The target was the flagellar protein FliT from Romboutsia lituseburensis DSM 797.

Target sequence: MNNCELYKSISVDILNLLESDNLEALEDLMSKREKILKEEEHNKEFKKTLINEGILDIDLNIKDLLSKNIEKVKEEIREHKLSQKASSSYINIVNQKINIFNTKV

Starting antibody Fv, with heavy (HC) and light (LC) chains each numbered sequentially: VH: EVQLVESGGGLVKPGGSLKLSCAASGFNFRTNHMSWVRQTPEKRLEWVATIYLSGYSTYYPDSVKGRFTISRDNAKNSLYLQMSSLRSEDTAMYYCAREVLGRKPGEDRFYWGQGTSVTVSS VL: EIVLTQSPALMAASPGEKVTITCSVSLSDGSYTMFWYQQKSETSPKPWIYGASNLASGVPVRFSGSGSGTSYSLTISSMEAEDAATYYCQQKYNGYLTFGGGTKLEIK

Computed backbone of the complex, before any changes:
């Protein structure tokens, strides 16, 4: 499986996880995407292929769904009075992965 | 069960306007690209418009560009086609088409609704 | 402009015959693939083959797809009466879709 195939496959998996409110494994999938982007950072054909597949729109939906999940987590913290340290770690992980495709292309 | 139900077709005079709708159910609408495709009375399939899953990217053939606008409302699971300046050659069965994302480039799959008929005639 | 040319436009086959329908692409940059649809009278087109060679759900294994670049085919290893239909090829580039003119396949 080449990096275009892998990147699209992971992106579809992330969409499915976020649509089902399943945030387990999200960090692993985001990290795998980031690694591929670094490996292909100078490859214009990689970017062209994924843009043809609608990756920009996929990324916009991922960002939107992440933002909605973050708001849900913030409300649960407020109601439940969870530990600030544990909650901040979770929110930081999700926020760190929101703009993966926007790293300089 | 997965359903795509088109509506809004009818008889309209040349130069007129019509808005088609497609109600989607049984799948996560916001994770699918959507298209409108029409079939002419001569049974030719013609692409009309595409909108990607977030609504950011839209695409049109020259034959309808400037006259037709595709849009989607992901909160209502609905796809639309606003048609204006209609011509006799726009007469066709209009299908809403769902593009299910494949795991690899080029492996998306397209599923079609039942269609809504548009007739442009004096 | 990409043009898909299907051949033949019309054909007939006896039960058990091998059938091959072709779709030629006027221009290829090597990144496109092929979709195939089956349409029977008074119904919408059904997904049949995607990614040039993958069968859609419910498609009998007697069907296959092949090809790359500018030449693609749909093959039926042994014609059955229920296979009589019109078959369309399609390509996608970005959000742009292009369709072939169709091949009407009749049973003898």
């Amino acid at each position: 499986m080449n990096n275009c195939e892998l990147y699209k496959s992971i992106s579809v998996d992330i969409l499915n996880l976020l649509e089902s409110d399943n945030l387990e494994a999200l960090e692993d999938l985001m990290s795998k995407r980031e690694k591929i982007l670094k490996e292909e950072e100078h490859n214009k054909e990689f970017k062209k292929t994924l843009i043809n597949e609608g990756i920009l729109d996929i990324d916009l939906n991922i960002k939107d769904l992440l933002s909605k999940n973050i708001e849900k987590v913030k409300e649960e913290i407020r109601e439940h009075k969870l530990s600030q340290k544990a909650s901040s770690s979770y929110i930081n992980i999700v926020n760190q992965k929101i703009n993966i495709f926007n790293t300089k292309v | 069960e997965v359903q795509l139900v088109e509506s809004g077709g009818g008889l309209v005079k040349p130069g007129g306007s019509l808005k088609l709708s497609c109600a989607a159910s049984g799948f996560n609408f916001r994770t699918n690209h959507m298209s409108w495709v029409r079939q002419t009375p001569e049974k030719r399939l013609e692409w009309v418009a595409t909108i990607y899953l977030s609504g950011y990217s839209t695409y049109y053939p020259d034959s309808v560009k400037g006259r037709f606008t595709i849009s989607r409302d992901n909160a209502k699971n609905s796809l639309y086609l606003q048609m204006s300046s209609l011509r006799s050659e726009d007469t066709a069965m209009y299908y809403c088409a769902r593009e299910v994302l494949g795991r690899k480039p080029g492996e998306d799959r397209f599923y079609w609704g039942q269609g809504t008929s548009v007739t442009v005639s004096s | 402009e990409i043009v898909l040319t299907q051949s033949p436009a019309l054909m007939a086959a006896s039960p058990g015959e091998k059938v091959t329908i072709t779709c030629s692409v006027s221009l290829s940059d090597g990144s496109y693939t092929m979709f195939w649809y089956q349409q029977k009278s008074e119904t919408s087109p059904k997904p049949w083959i995607y990614g040039a060679s993958n069968l859609a759900s419910g498609v009998p294994v007697r069907f296959s797809g092949s090809g790359s670049g500018t030449s693609y085919s749909l093959t039926i290893s042994s014609m059955e009466a229920e296979d009589a239909a019109t078959y369309y090829c399609q390509q996608k580039y970005n959000g742009y879709l292009t369709f072939g003119g169709g091949t009407k396949l009749e049973i003898k």

Nothing was measured in the laboratory; all structures and effects on binding are a model's predictions.

With LC G30S introduced in CDR-L1, the predicted affinity for the target rose. Neither glycine nor serine made a lasting contact with FliT, so the contacts did not explain the gain, although serine may have restrained the loop. This candidate became the reference.

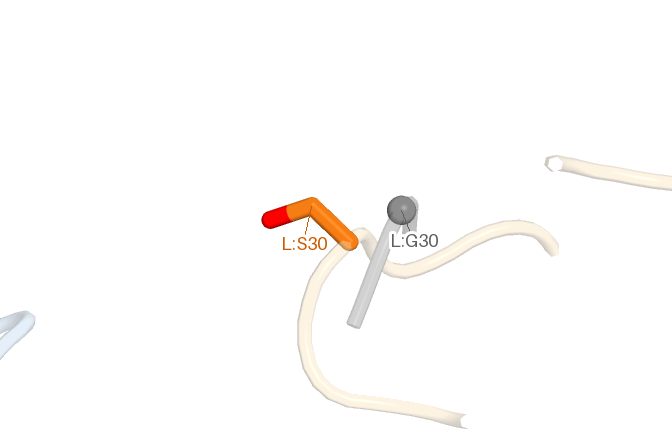
LC G30S, with no target residue near enough to draw; close-ups show old side chains in gray, new ones in orange and target residues in blue. Only one of the repeated predictions is pictured each time, with dashes for its possible hydrogen bonds; the text goes by what most predictions agree on, which may be fewer bonds.

Summary for HC H33F in CDR-H1 with HC Y52W in CDR-H2: a predicted improvement. The histidine had only grazed target E53 and G54, whereas phenylalanine rested against target G54 and I58. Tryptophan kept the tyrosine's contacts with target G54 and D57. Glycine leaves the backbone exposed, which plausibly suited broad aromatic rings. Salt bridges also formed from HC R103 to target E5 and from LC K92 to target E53. Neither substitution could be credited alone, and both entered the reference.

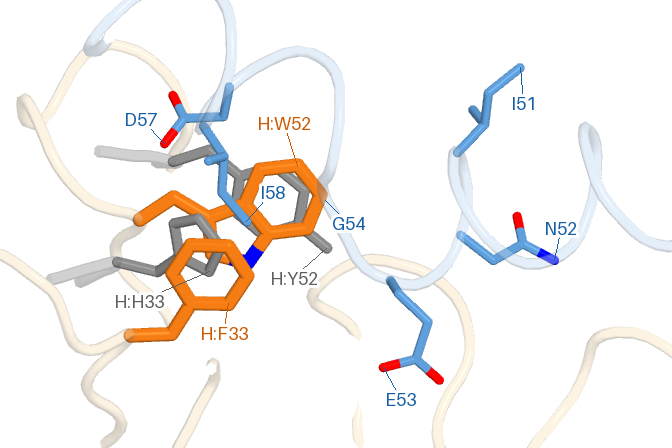
HC H33F and Y52W beside target E53, G54, D57 and I58.

If HC G102Y and K104Y were made in CDR-H3, binding would probably be severely compromised. HC Y102 leaned on target S9 and V12, which glycine had hardly reached, but HC Y104 gave up the lysine's salt bridge to target D13. The added packing may not have repaid the lost charge pair, or the loop may have needed glycine's flexibility. The reference stood.

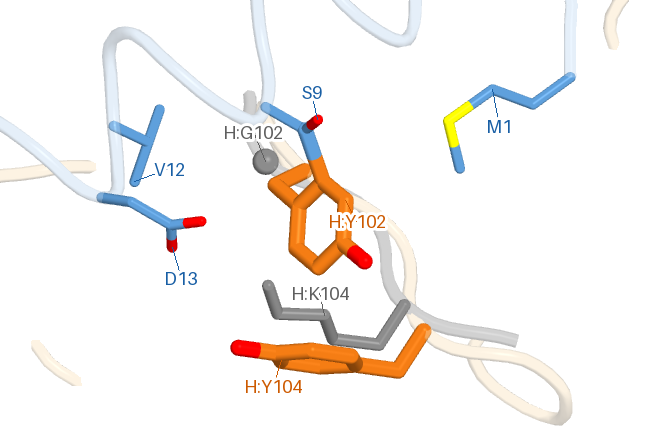
HC G102Y and K104Y near target S9, V12 and D13.

The variant with HC R30P and F33Q in CDR-H1 was predicted to be a far worse binder than the reference. Proline, like arginine, only brushed target E19. Glutamine lost the phenylalanine's packing against target G54 and I58, and the binder shifted. A polar side chain probably suited that nonpolar patch poorly, though proline could also have distorted the loop.

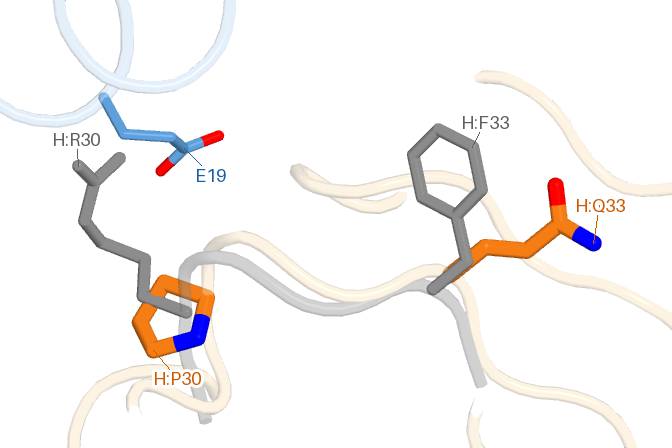
HC R30P and F33Q with target E19, the old binder overlaid on the new pose.

Think of HC L101T, in CDR-H3, as a large downgrade to predicted binding. Leucine had lain against target I58, and the threonine variant could not be placed reliably on FliT. Shortening the side chain may have removed support that this particular reference needed, but there were no trustworthy new contacts to inspect. The candidate was set aside.

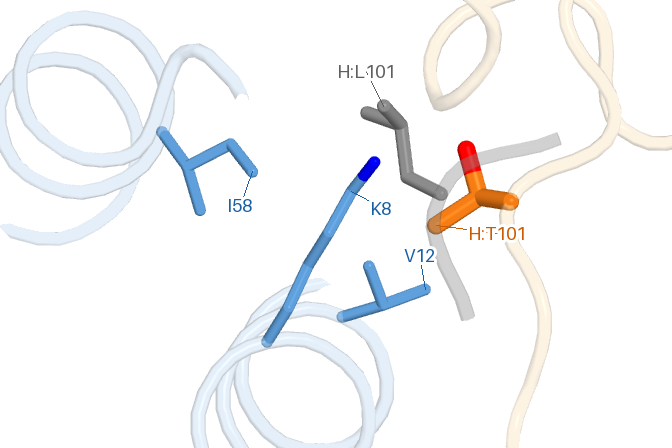
HC L101T with target K8, V12 and I58.

With HC E99L in CDR-H3 and LC S30G in CDR-L1, predicted affinity fell sharply. Leucine relieved a like-charge encounter with target E53 but made no stable contact of its own. Returning to glycine removed a hydrogen bond that LC S30 made to target E45 in the current reference. The binder moved, and HC F33 left target G54. The result agreed with the earlier preference for serine, without isolating it.

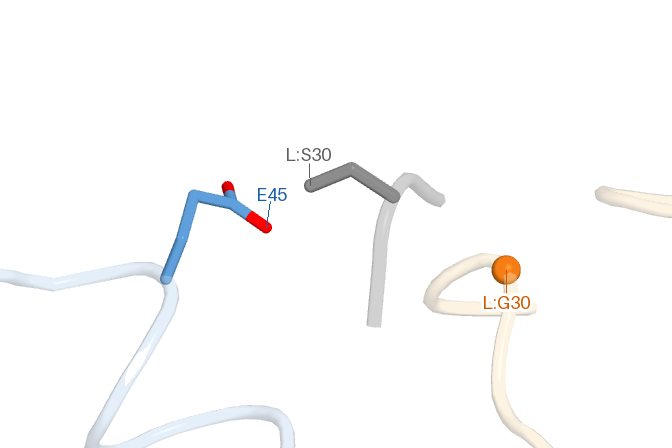
LC S30G near target E45.

Summary for HC L53F in CDR-H2 with LC D29E in CDR-L1: a major predicted setback. HC L53 had nestled against target I58 and N61, with its backbone hydrogen-bonded to target D57, while LC D29 had paired with target K48. No dependable binding mode emerged for the variant. The ring may have been too bulky, or the longer acid may have been badly placed between target K48 and E45.

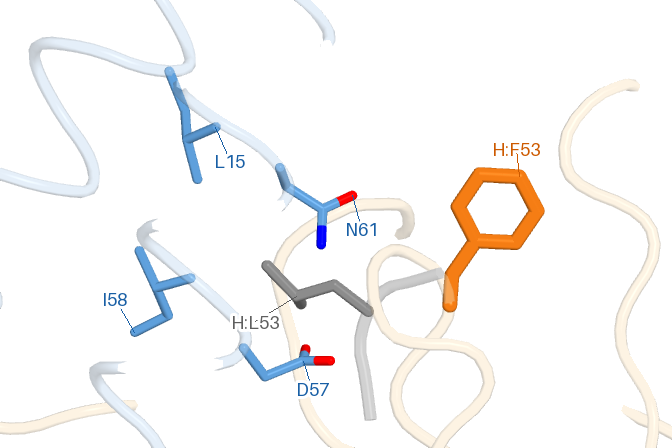
HC L53F near target D57, I58 and N61, the variant overlaid on the earlier pose.

If HC S54Q in CDR-H2 and LC Y50E in the framework were made, binding would probably be much weaker. Glutamine packed against and hydrogen-bonded to target N61, which serine had scarcely touched. Glutamate lost the tyrosine's glancing contact with target E5, and the salt bridge from HC R103 to that residue disappeared, as did the bond from HC N28 to target N16. A local gain thus came with losses elsewhere, and the reference was kept.

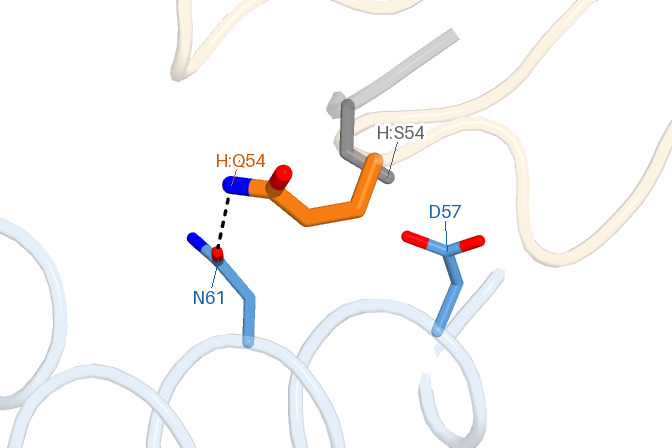
HC S54Q beside target D57 and N61.

The variant carrying HC G102M in CDR-H3 and LC N94H in CDR-L3 was modelled as a much poorer binder than the reference. The glycine had sat at the edge of target S9 and V12, and the asparagine had shared a backbone hydrogen bond with target N52. The variant's placement was too uncertain to interpret. As with tyrosine, a large side chain at HC position 102 may have been unwelcome, though both were tried alongside another substitution.

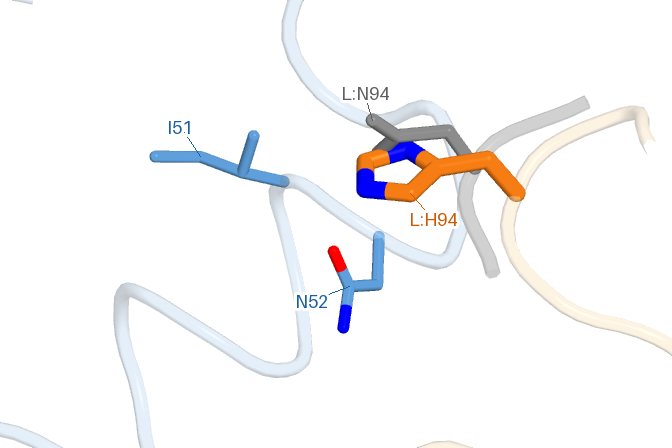
LC N94H near target I51 and N52.

Think of HC F33L in CDR-H1 with HC S57R in CDR-H2 as a steep downgrade to expected binding. The antibody adopted a different pose, in which leucine skimmed target N61 instead of covering target G54 and I58. Arginine only just reached target D64, where serine had lightly touched target D57. Nonpolar character alone may not have been enough to replace the flat ring, although the long arginine could also have driven the move.

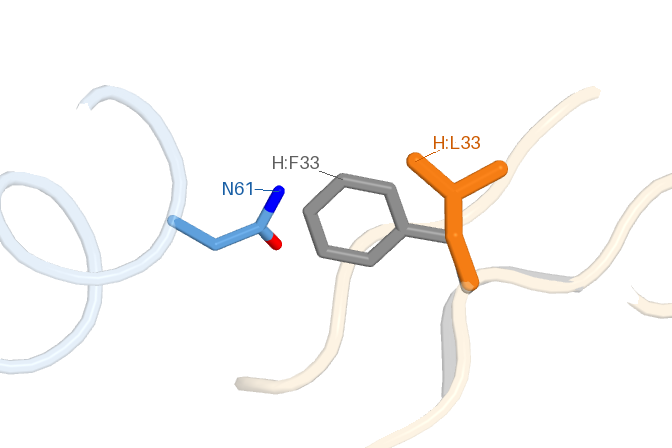
HC F33L with target N61, the old binder overlaid on the new pose.

With HC T31N in CDR-H1 and LC Y50E in the framework, predicted affinity held roughly steady. Asparagine preserved the threonine's packing against target L15 and added a hydrogen bond to target N61, while HC R30 gained a salt bridge to target D64. LC E50 again made no lasting contact, and HC R103 again lost target E5. Gains and losses may have cancelled. LC Y50E was evidently tolerable here, which cast suspicion on HC S54Q in the earlier pairing. The reference did not change.

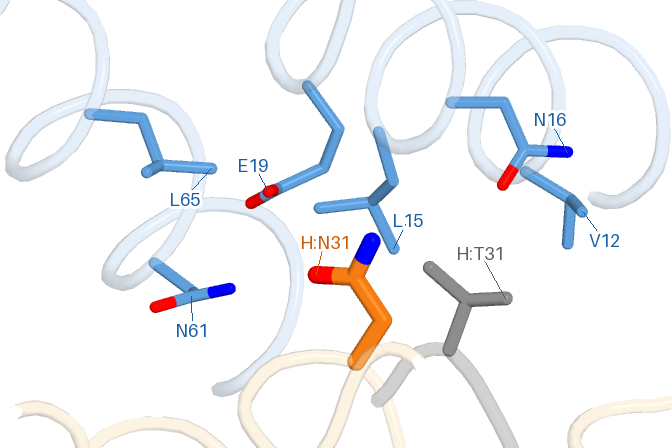
HC T31N among target L15, N16, E19 and N61.

Summary for HC E99F with HC R103N, both in CDR-H3: a severe predicted setback. The glutamate had sat near the like-charged target E53, and the arginine had formed a salt bridge with target E5. The model found no convincing arrangement for the variant. Short, neutral asparagine could not supply that charge pair, and phenylalanine may have disturbed the base of the loop.

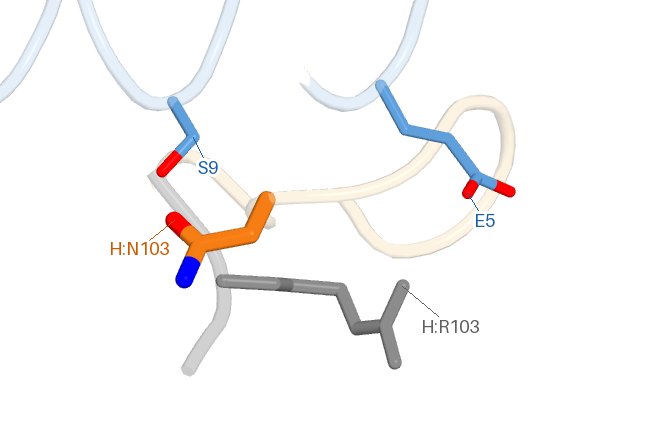
HC R103N near target E5 and S9.

If HC R109E in CDR-H3 and LC S30D in CDR-L1 were made, binding would probably be compromised. Arginine had bridged to target E53, despite lying near the positive target K8, and serine had hydrogen-bonded to target E45. Neither new residue held a contact. Both put negative charge where the partner had been a glutamate, so repulsion was a reasonable explanation for the decline.

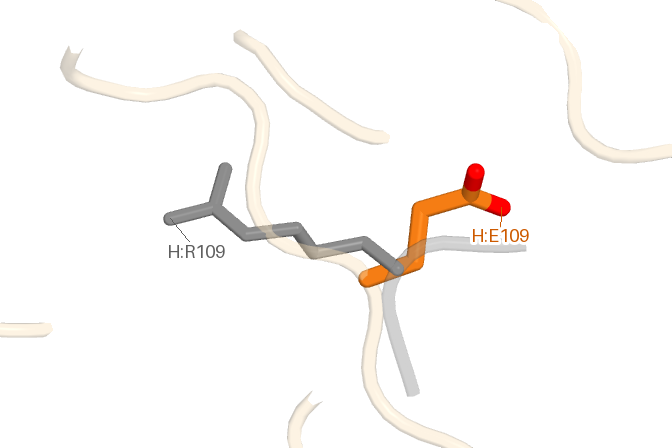
HC R109E, the old binder overlaid on the new pose, with no target residue near enough to draw.

The variant with HC R109Y in CDR-H3 and LC D29Q in CDR-L1 was predicted to bind far less well than the reference. These neutral residues lost the salt bridges to target E53 and K48, respectively, and the binder slid. They also removed like-charge encounters with target K8 and E45, and HC R30 picked up target N61 and D64, but the original charge pairs seemed to be worth more.

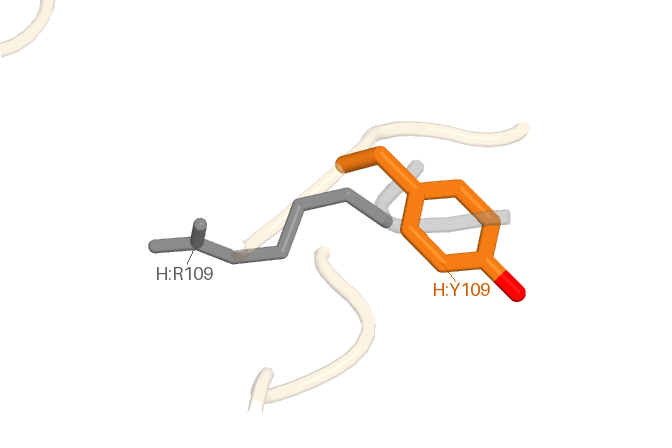
HC R109Y, the old binder overlaid on the new pose, with no target residue close enough to appear.

Think of HC L53Y with HC Y56R, both in CDR-H2, as a large downgrade to modelled binding. The leucine had fitted against target I58 and N61, and the original tyrosine against target L60. The variant could not be positioned with any certainty. Its resemblance to the HC L53F candidate suggested that an aromatic ring crowded position 53, though the arginine's share remained unknown.

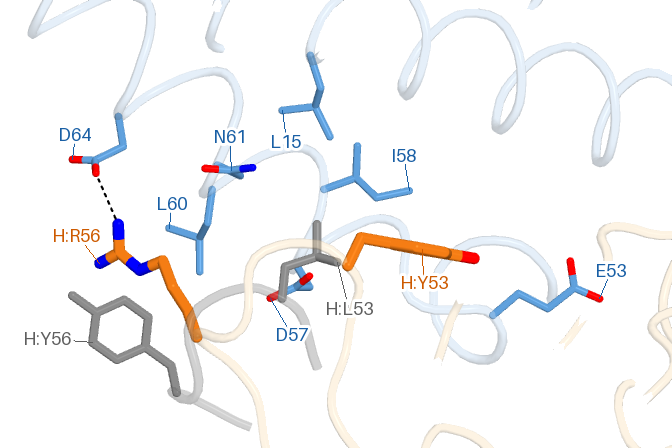
HC L53Y and Y56R near target D57, I58, L60 and N61.

With HC Y56K in CDR-H2 and HC L101T in CDR-H3, predicted affinity rose. Lysine gave up the tyrosine's contact with target L60 and made no persistent one of its own. Threonine lay against target K8, whereas leucine had met target I58, and HC R30 settled against target E19. Since HC L101T alone had fared very poorly, its effect depended on the accompanying lysine, which was never tried alone. Long-range attraction to the acidic target surface was possible, but the contacts did not explain the reversal. Both substitutions entered the reference.

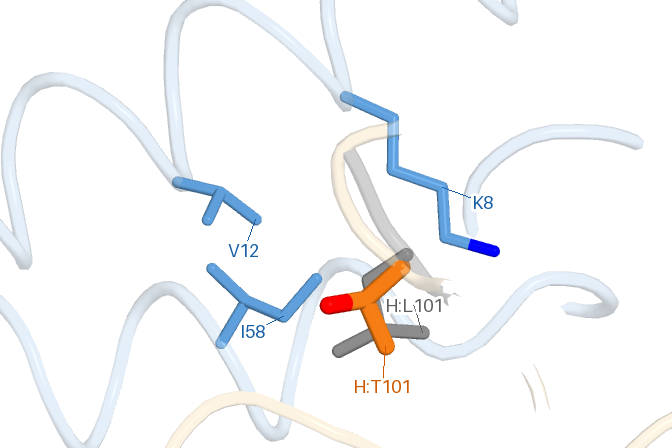
HC L101T beside target K8, V12 and I58.

Summary for HC T31N in CDR-H1 with LC N94S in CDR-L3: a large predicted setback. HC N31 stayed against target L15 and added a hydrogen bond to target N16. The shorter LC S94 kept little of the asparagine's packing against target N52 and lost its backbone hydrogen bond there. The binder shifted, breaking the bond from HC S57 to target D57. HC T31N had been tolerated earlier, making the serine the likelier cause, although both the reference and the partner substitution differed.

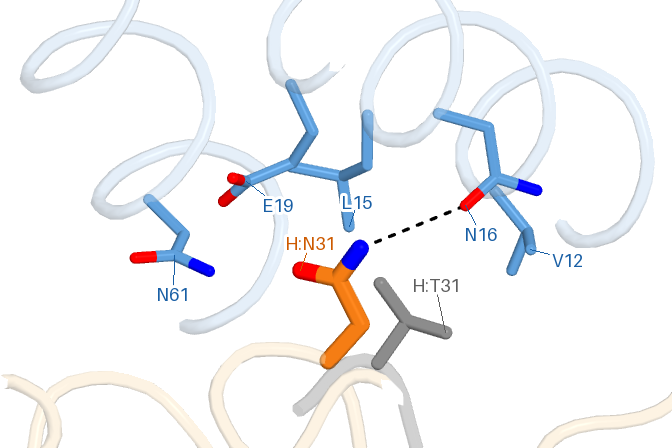
HC T31N near target L15, N16 and E19.

If HC L53D were made in CDR-H2, binding would probably be greatly weakened. The variant yielded no credible placement on the target. Aspartate removed the nonpolar side chain that had met target I58 and N61, and would have brought negative charge close to target D57. Together with the aromatic variants, this suggested that the site favored leucine's shape and nonpolar character. The reference was retained.

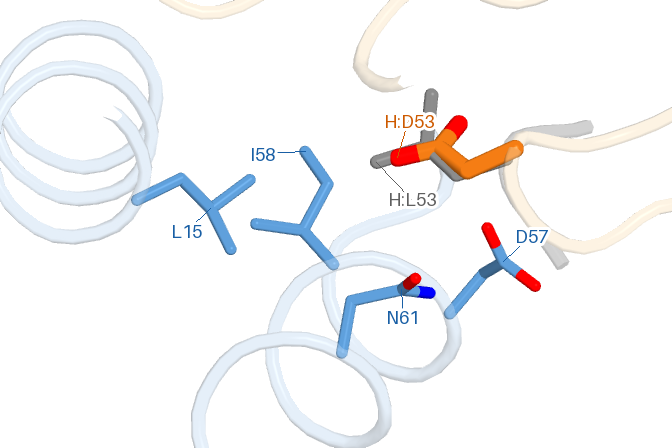
HC L53D near target D57, I58 and N61, the variant overlaid on the earlier pose.

The best design carried LC G30S and HC H33F, Y52W, Y56K and L101T. It was predicted to bind far better than the starting antibody, with a confidently modelled interface.

Final sequence: VH: EVQLVESGGGLVKPGGSLKLSCAASGFNFRTNFMSWVRQTPEKRLEWVATIWLSGKSTYYPDSVKGRFTISRDNAKNSLYLQMSSLRSEDTAMYYCAREVTGRKPGEDRFYWGQGTSVTVSS VL: EIVLTQSPALMAASPGEKVTITCSVSLSDSSYTMFWYQQKSETSPKPWIYGASNLASGVPVRFSGSGSGTSYSLTISSMEAEDAATYYCQQKYNGYLTFGGGTKLEIK

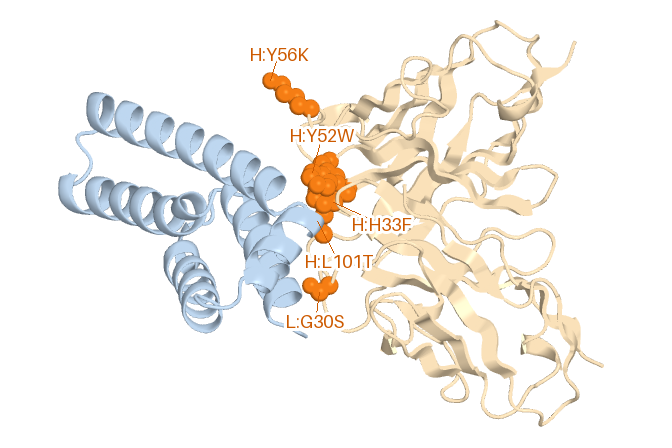
The final complex, with the target in pale blue, the binder in pale orange and side chains that differ from the start as orange spheres.

Against FliT, the predictions favored close packing around target G54, D57, I58 and N61: aromatic rings at HC F33 and W52, a branched nonpolar side chain at HC L53, and small hydroxyls at HC S54 and S57 to hydrogen-bond with target D57. Nearby, HC T31 covered target L15, and HC N28 and R30 engaged target E19.

Around that patch, they favored complementary charge. HC R103, K104 and R109 paired with target E5, D13 and E53, LC K92 also met target E53, and LC D29 paired with target K48. Neutral polar residues completed the interface, with LC S30 bonding to target E45 and LC S31 and N94 holding target N52. HC K56 and T101 were supported only as a pair.

The predictions argued against a ring or an acid at HC position 53, and against threonine alone at HC position 101. Less certainly, because the evidence came from paired substitutions, they disfavored removing the HC F33 ring, enlarging HC G102 or S54, shortening LC N94, making HC E99 nonpolar, and giving up salt bridges merely to relieve a nearby like charge.